Reshaping a minibinder against a DUF6968 domain-containing protein

The target sequence, possibly a single domain of the protein: MGESLQLGSIIATRKLTFTHADASVEAVTLMIGVPVSDGADDWICPYLVKAESFQKFFRMTGVDSMQALIHTVSVLQDELSALARKHVGTFQYLDGEDLMLANPLRRSD

The starting 87-residue binder: NEKEEEKEEKFEEKKKIAKEMLEKLLKQPKLSPSTKGVVKEVLAELNDENVDEDEVNVLFNMGLPLFEPFGSKYGFDFDLEEFKKFQ

Predicted starting complex, target first:
């Protein structure tokens, strides 16, 4: 039996919309699950991007729950950009194209 | 098409660098089993013949924070500069 990834308790959520190339729009929910210990020295922070027509479920790790969370947040913008290209559309947050997701590991100059 | 060939050459180079980075990370003695699992799954995605440029970008940026504990003091500084040019 291998390990299975579970989202667990949701600690953060963001609602987005995704506009397809044909102009149809669907709701999208971005979720971060509670970081959990792997039983050793690392922590796992799961995340889920869920739409009706697609989803992405994955995780990042860290040496404590804070780092696992920071690593997860750091990849969310890139994950959404990849999904937008793969499914040929654009995401919106609060009716704007700025999704307001910062990468906490990257300095913005 | 010269533009398409140049784009594909840059894509293949970025993919090659991402694979090399993650393979080096797997060889680190302090890498935890959970982080090895993430890295192995990312490598499996990079080896998928259908991986596209945006997926490579995601997978590349997943690898960068995993290098954080191994920064300049562990000899990865020059490899990190290679990764930064693709951000």
């Amino acid at each position: 039996m291998g390990e299975s990834l579970q989202l667990g308790s949701i600690i953060a959520t963001r609602k987005l919309t995704f506009t397809h190339a044909d102009a149809s729009v669907e709701a999208v929910t971005l979720m971060i699950g509670v970081p959990v210990s792997d039983g050793a020295d690392d922590w796992i922070c799961p995340y889920l991007v869920k739409a009706e027509s697609f989803q992405k479920f994955f995780r990042m790790t860290g040496v404590d729950s804070m780092q696992a969370l920071i690593h997860t947040v750091s990849v969310l913008q890139d994950e959404l950009s990849a999904l937008a290209r793969k499914h040929v559309g654009t995401f919106q947050y609060l009716d704007g194209e700025d999704l307001m997701l910062a990468n906490p590991l990257r300095r913005s100059d | 098409n010269e533009k398409e060939e140049e784009k594909e050459e840059k894509f293949e180079e970025k993919k090659k660098i991402a694979k090399e980075m993650l393979e080096k990370l797997l060889k680190q003695p302090k890498l935890s089993p959970s982080t090895k699992g993430v890295v192995k799954e990312v490598l499996a995605e990079l080896n998928d013949e259908n991986v596209d440029e945006d997926e490579v970008n995601v997978l590349f940026n997943m690898g960068l924070p995993l290098f954080e504990p191994f920064g300049s003091k562990y000899g990865f500084d020059f490899d990190l500069e290679e990764f930064k040019k693709f951000q």

The site spans a target strand (F58 to T61), nearby acidic loop residues (D38, D42) and a helix (H71 to R85). Binder helix 2 and the loop before it meet the strand and acidic residues, while helix 3 lies along the target helix. All structures and binding effects here are calculated, not observed. Each mutant is built from and compared with the working design, the best so far.

Q: What do S32→H and G37→W do around the start of helix 2?

A: The predicted effect is negative, with no reliable pose. S32 hydrogen-bonded to target D42, and G37 grazed target R59. Either ring might crowd the interface.

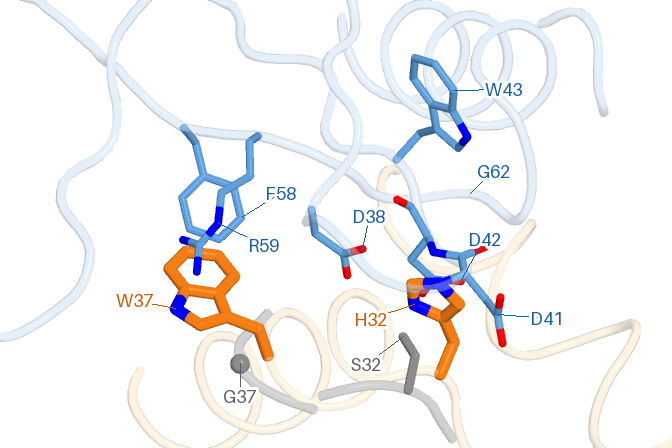
G37→W and S32→H overlaid on the earlier pose near target D42 and R59, with old side chains gray, new ones orange and target residues blue. In every panel, a dashed line is a polar contact in that particular model; a bond that most other predictions lack is treated as absent in the text.

Q: How do N61→L and L66→E fare in helix 3?

A: They are predicted to be harmful, and the pose becomes uncertain. Leucine cannot keep N61's hydrogen bond to target D78, and glutamate puts charge where L66 brushed target T61 and H71. Either could be responsible.

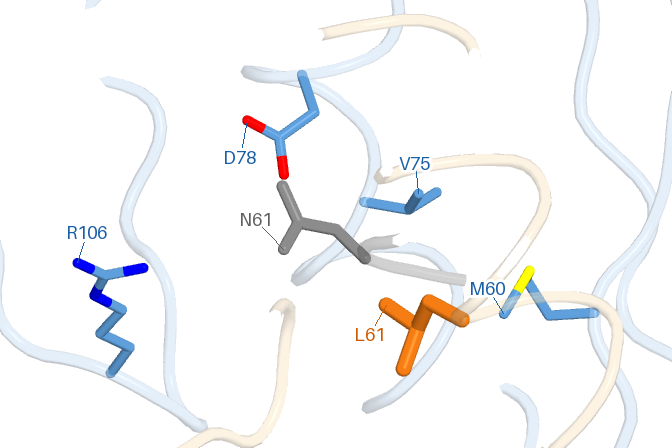
N61→L beside target V75 and D78.

Q: What about S34→K with G37→M in helix 2?

A: This is a predicted loss, without a dependable pose. S34 hydrogen-bonded to target D38 and rested against target I44. Lysine could complement the acid, but it or methionine may be too long here.

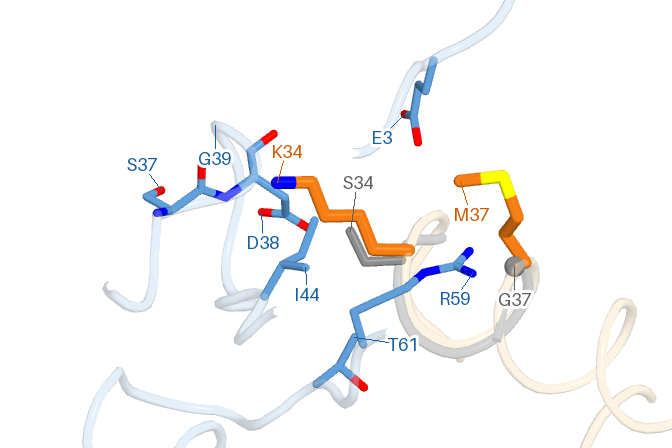
S34→K and G37→M overlaid on the earlier pose near target D38, I44 and R59.

Q: What does S32→D do alone?

A: Its predicted effect is negative, and the binder cannot be confidently placed. Serine's hydroxyl partnered target D42, which aspartate probably repels.

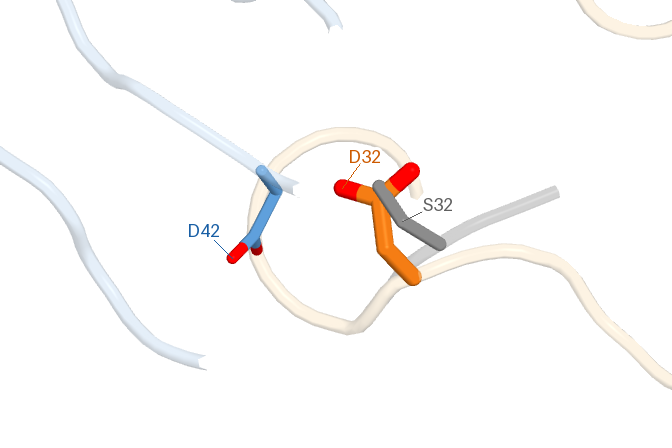
S32→D beside target D42.

Q: How do E41→L in helix 2 and E55→M in helix 3 fare?

A: The pair is predicted to be harmful, leaving the pose in doubt. E41 lay against target F58 and formed a salt bridge with target R59, which leucine cannot do. E55 only skimmed target K86, so position 41 is the likelier, though unproven, cause.

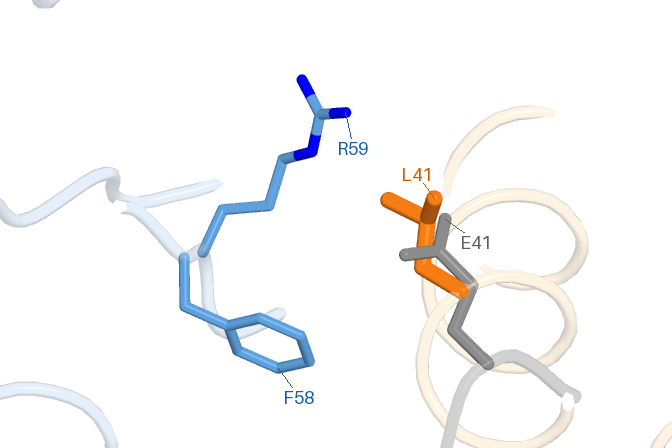
E41→L near target F58 and R59.

Q: What follows from D54→E in helix 3?

A: A predicted gain follows, and the working design takes E54. Aspartate formed a salt bridge with target R85. Glutamate gives up that bridge, but its extra carbon lets it lie against target S81, A82 and R85, which may explain the gain. Elsewhere, binder E45 pairs with target K56, while binder N61 packs less against target D78.

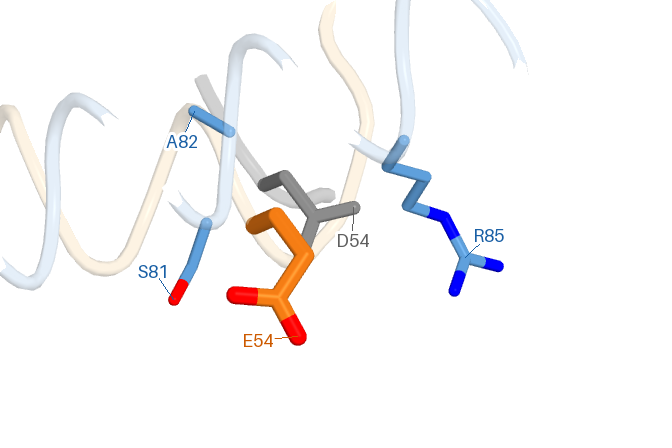
D54→E near target S81, A82 and R85.

Q: What does E45→Y do in helix 2?

A: It brings a large predicted loss and no trustworthy pose. Tyrosine removes the charge that paired with target K56 and adds a bulky ring, and either change could matter.

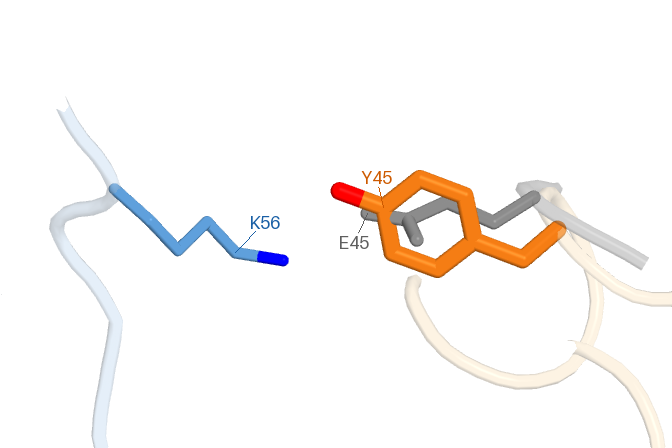
E45→Y beside target K56.

Q: And E41→Y in the same helix?

A: The predicted effect is negative. Tyrosine still touches target F58 and hydrogen-bonds to target K56, but the salt bridge to target R59 goes. So do binder V38's contact with R59, V42's with F58 and E45's bridge to K56. The new bond apparently cannot repay these losses.

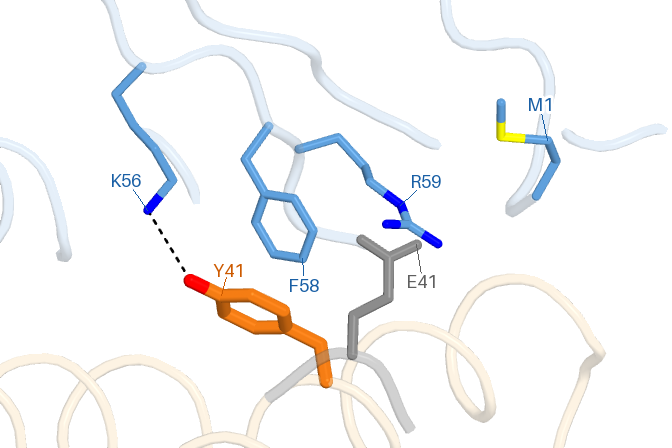
E41→Y near target K56, F58 and R59.

Q: How does E45→K fare with D52→E, in the loop before helix 3?

A: The mutant shows a predicted loss, with an unresolved pose. Lysine would face target K56 with like charge, a plausible cause. D52 rested on target R85, however, and lengthening it may also contribute.

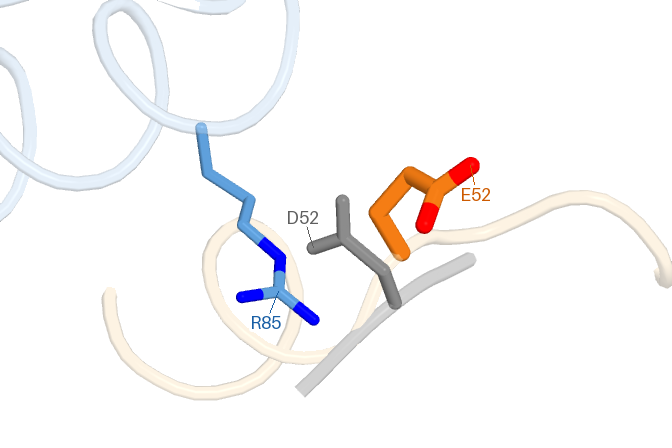
D52→E beside target R85.

Q: What do D52→T and V58→L, in helix 3, do together?

A: They give a large predicted gain, and both join the working design. The partners are unchanged: target R85 for position 52, and target D78 and E79 for position 58. Leucine may fit their side-chain carbons more fully, but neither replacement is tested alone. Binder E54 now bridges to R85, while binder E45's bridge to target K56 and binder K73's contact with target V63 disappear.

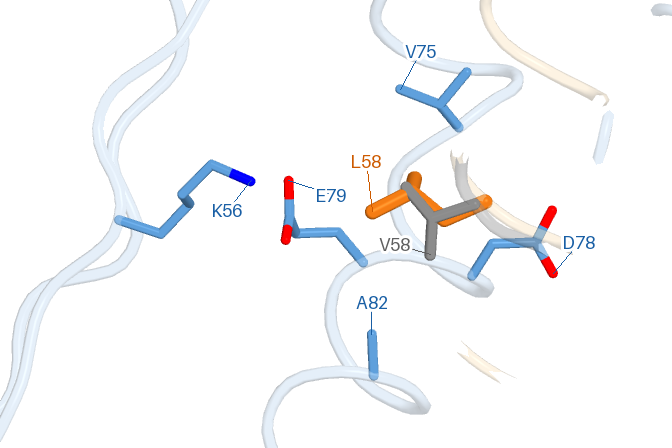
V58→L near target V75, D78, E79 and A82.

Q: What about L58→I with P65→T in helix 3?

A: The predicted effect is strongly negative, which the contacts do not explain. Isoleucine keeps target D78 and E79, threonine adds target M60 to proline's H71 and L105, and binder E45 regains target K56. Both new residues branch next to the backbone and may suit this helix poorly.

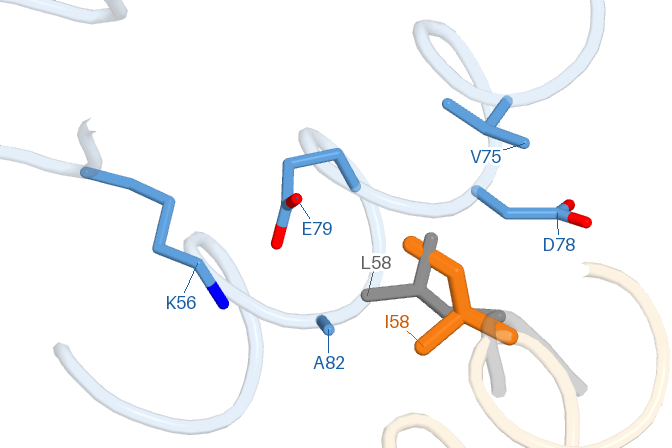
L58→I near target V75, D78, E79 and A82.

Q: How do P65→L and P69→A fare in that helix?

A: They are predicted to be helpful, and the working design keeps both. L65 touches target M60, H71 and L105, as threonine did, but is larger and wholly nonpolar. A69 grazes target V63, Q67 and H71, where proline had no steady contact. Binder F70 also settles against target D42, T61 and G62. Removing the prolines may relax the helix, though the credit cannot be divided.

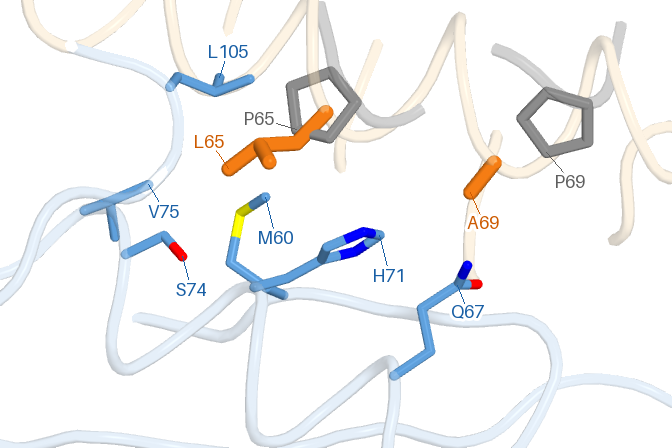
P65→L and P69→A near target M60, Q67, H71 and L105.

Q: What do G37→S and K40→E do in helix 2?

A: Predicted binding is about the same, so neither is kept. S37 turns a glancing contact with target R59 into a hydrogen bond, without evident benefit. Position 40 has no steady partner before or after.

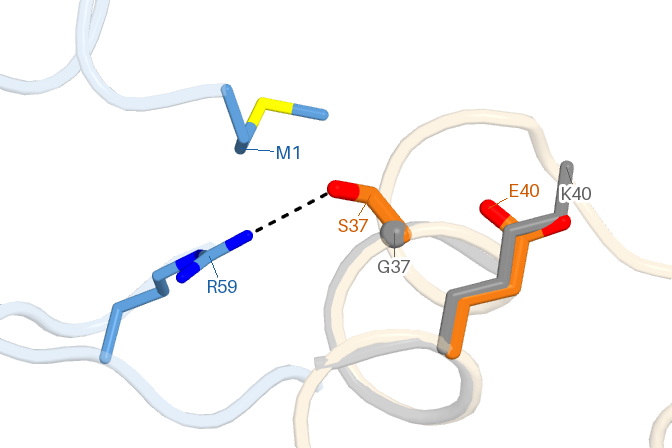
G37→S and K40→E near target M1 and R59.

Q: What about L22→V in helix 1 with V38→I in helix 2?

A: The pair is predicted to be harmless but is not adopted. Position 22 makes no lasting target contact. I38 adds target M60 and T61 to valine's F58 and R59, while binder V42 loses F58.

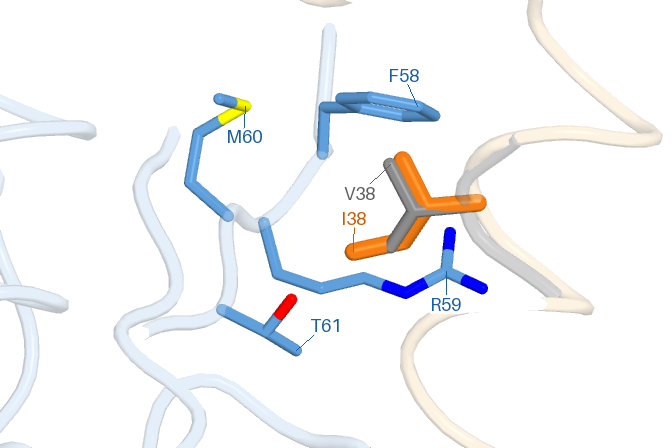
V38→I against target F58, R59, M60 and T61.

Q: How do K24→I in helix 1 and N50→K in a loop fare?

A: The predicted effect is neutral, and the working design stands. Neither position steadily touches the target, with the old or new residue.

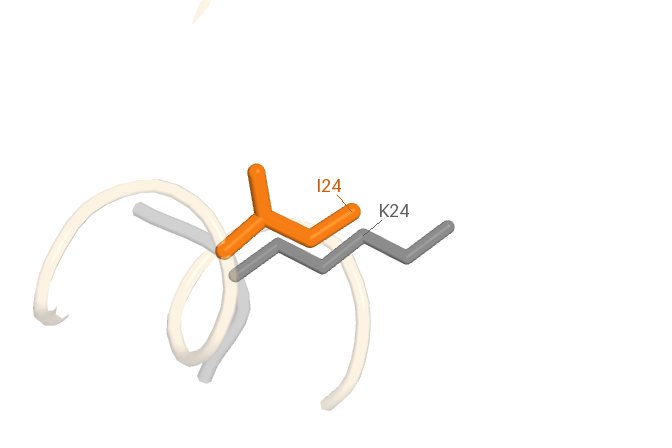
K24→I, with no target residue close enough to draw.

Q: What if V38→I is paired with K3→S in helix 1?

A: Little change is predicted, and neither is retained. Position 3 stays out of the interface. I38 again spans target F58 to T61, so its wider contact seems to add little.

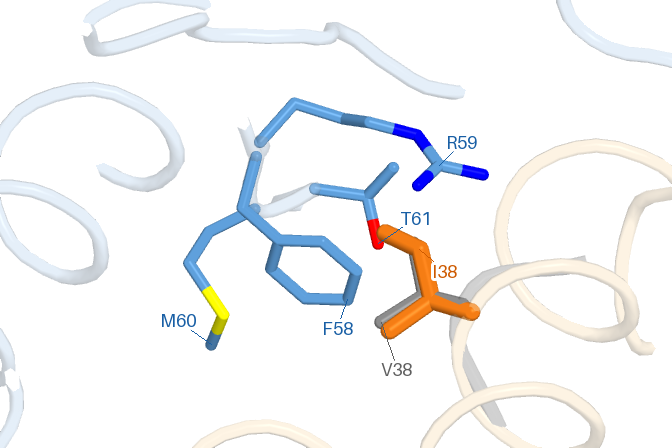
V38→I near target F58, R59, M60 and T61.

Q: What does N1→S do at the binder's amino terminus?

A: It is predicted to be harmless and is not kept. Neither residue holds a contact with the target.

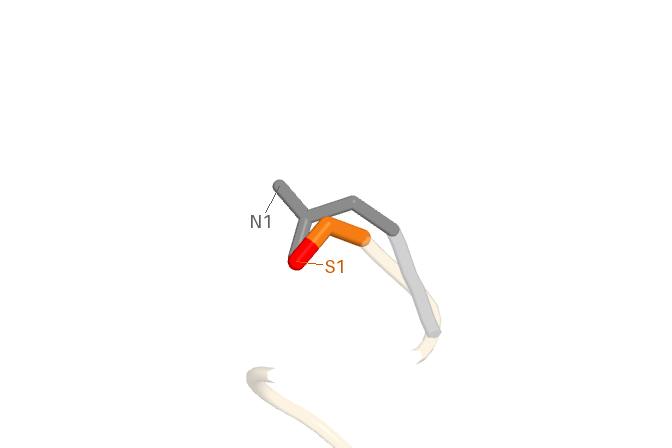
N1→S, with no target residue near enough to show.

Q: How does K3→S fare with N61→A in helix 3?

A: The predicted effect is neutral, leaving the working design unchanged. Position 3 has no partner, and A61 merely brushes target D78. Asparagine's hydrogen bond therefore looks dispensable, suggesting that the earlier loss with N61→L and L66→E arose from leucine's bulk or from position 66.

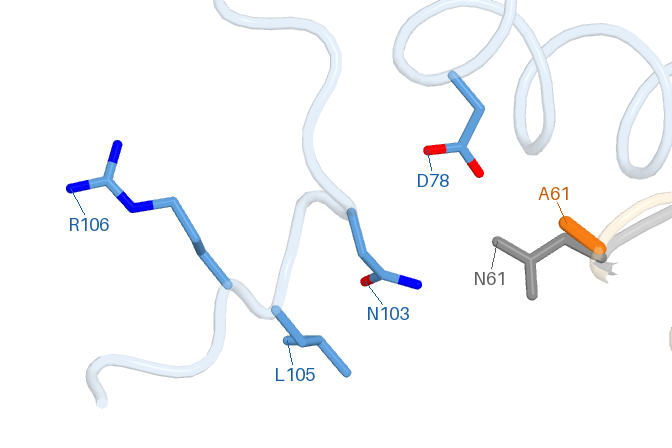
N61→A near target D78, N103, L105 and R106.

The best design carries D52→T, D54→E, V58→L, P65→L and P69→A. It has a confidently modelled interface and a large predicted gain over the start.

Its sequence: NEKEEEKEEKFEEKKKIAKEMLEKLLKQPKLSPSTKGVVKEVLAELNDENVTEEEVNLLFNMGLLLFEAFGSKYGFDFDLEEFKKFQ

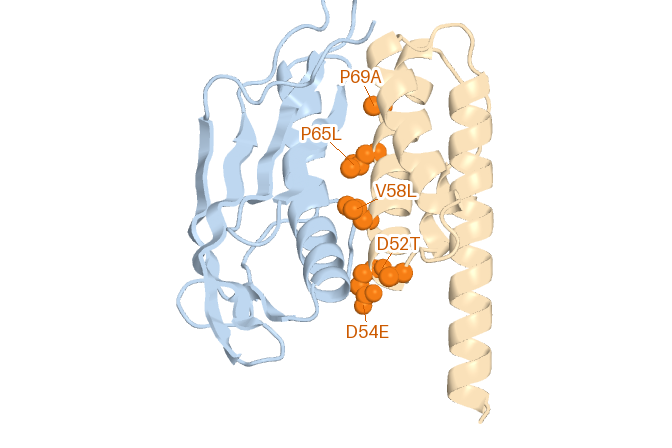
The whole final complex, with the target pale blue, the binder pale orange and side chains that differ from the start as orange spheres.

The predictions favor a binder with small polar residues at the target's acidic end: S32 and T35 at target D42, and S34 at target D38. Along the target strand, they favor nonpolar V38, V42 and M62 around target F58, with E41 paired to target R59. Isoleucine also serves at binder position 38, and glycine or serine at 37.

Along the target helix, they favor E54 at target R85, the combination of T52 and L58, and L65 against target M60, H71 and L105, together with A69 in place of proline. Binder F70 extends the interface to target T61 and G62, while position 61 accepts asparagine or alanine.

They disfavor aspartate at binder position 32 and tyrosine at 41 or 45. Glutamate remains the safer choice at 45, although its salt bridge comes and goes. Evidence from paired replacements also cautions against bulk at 32, 34 and 37, lysine at 45, L61 with E66, and I58 with T65. Added contacts alone do not guarantee a predicted gain.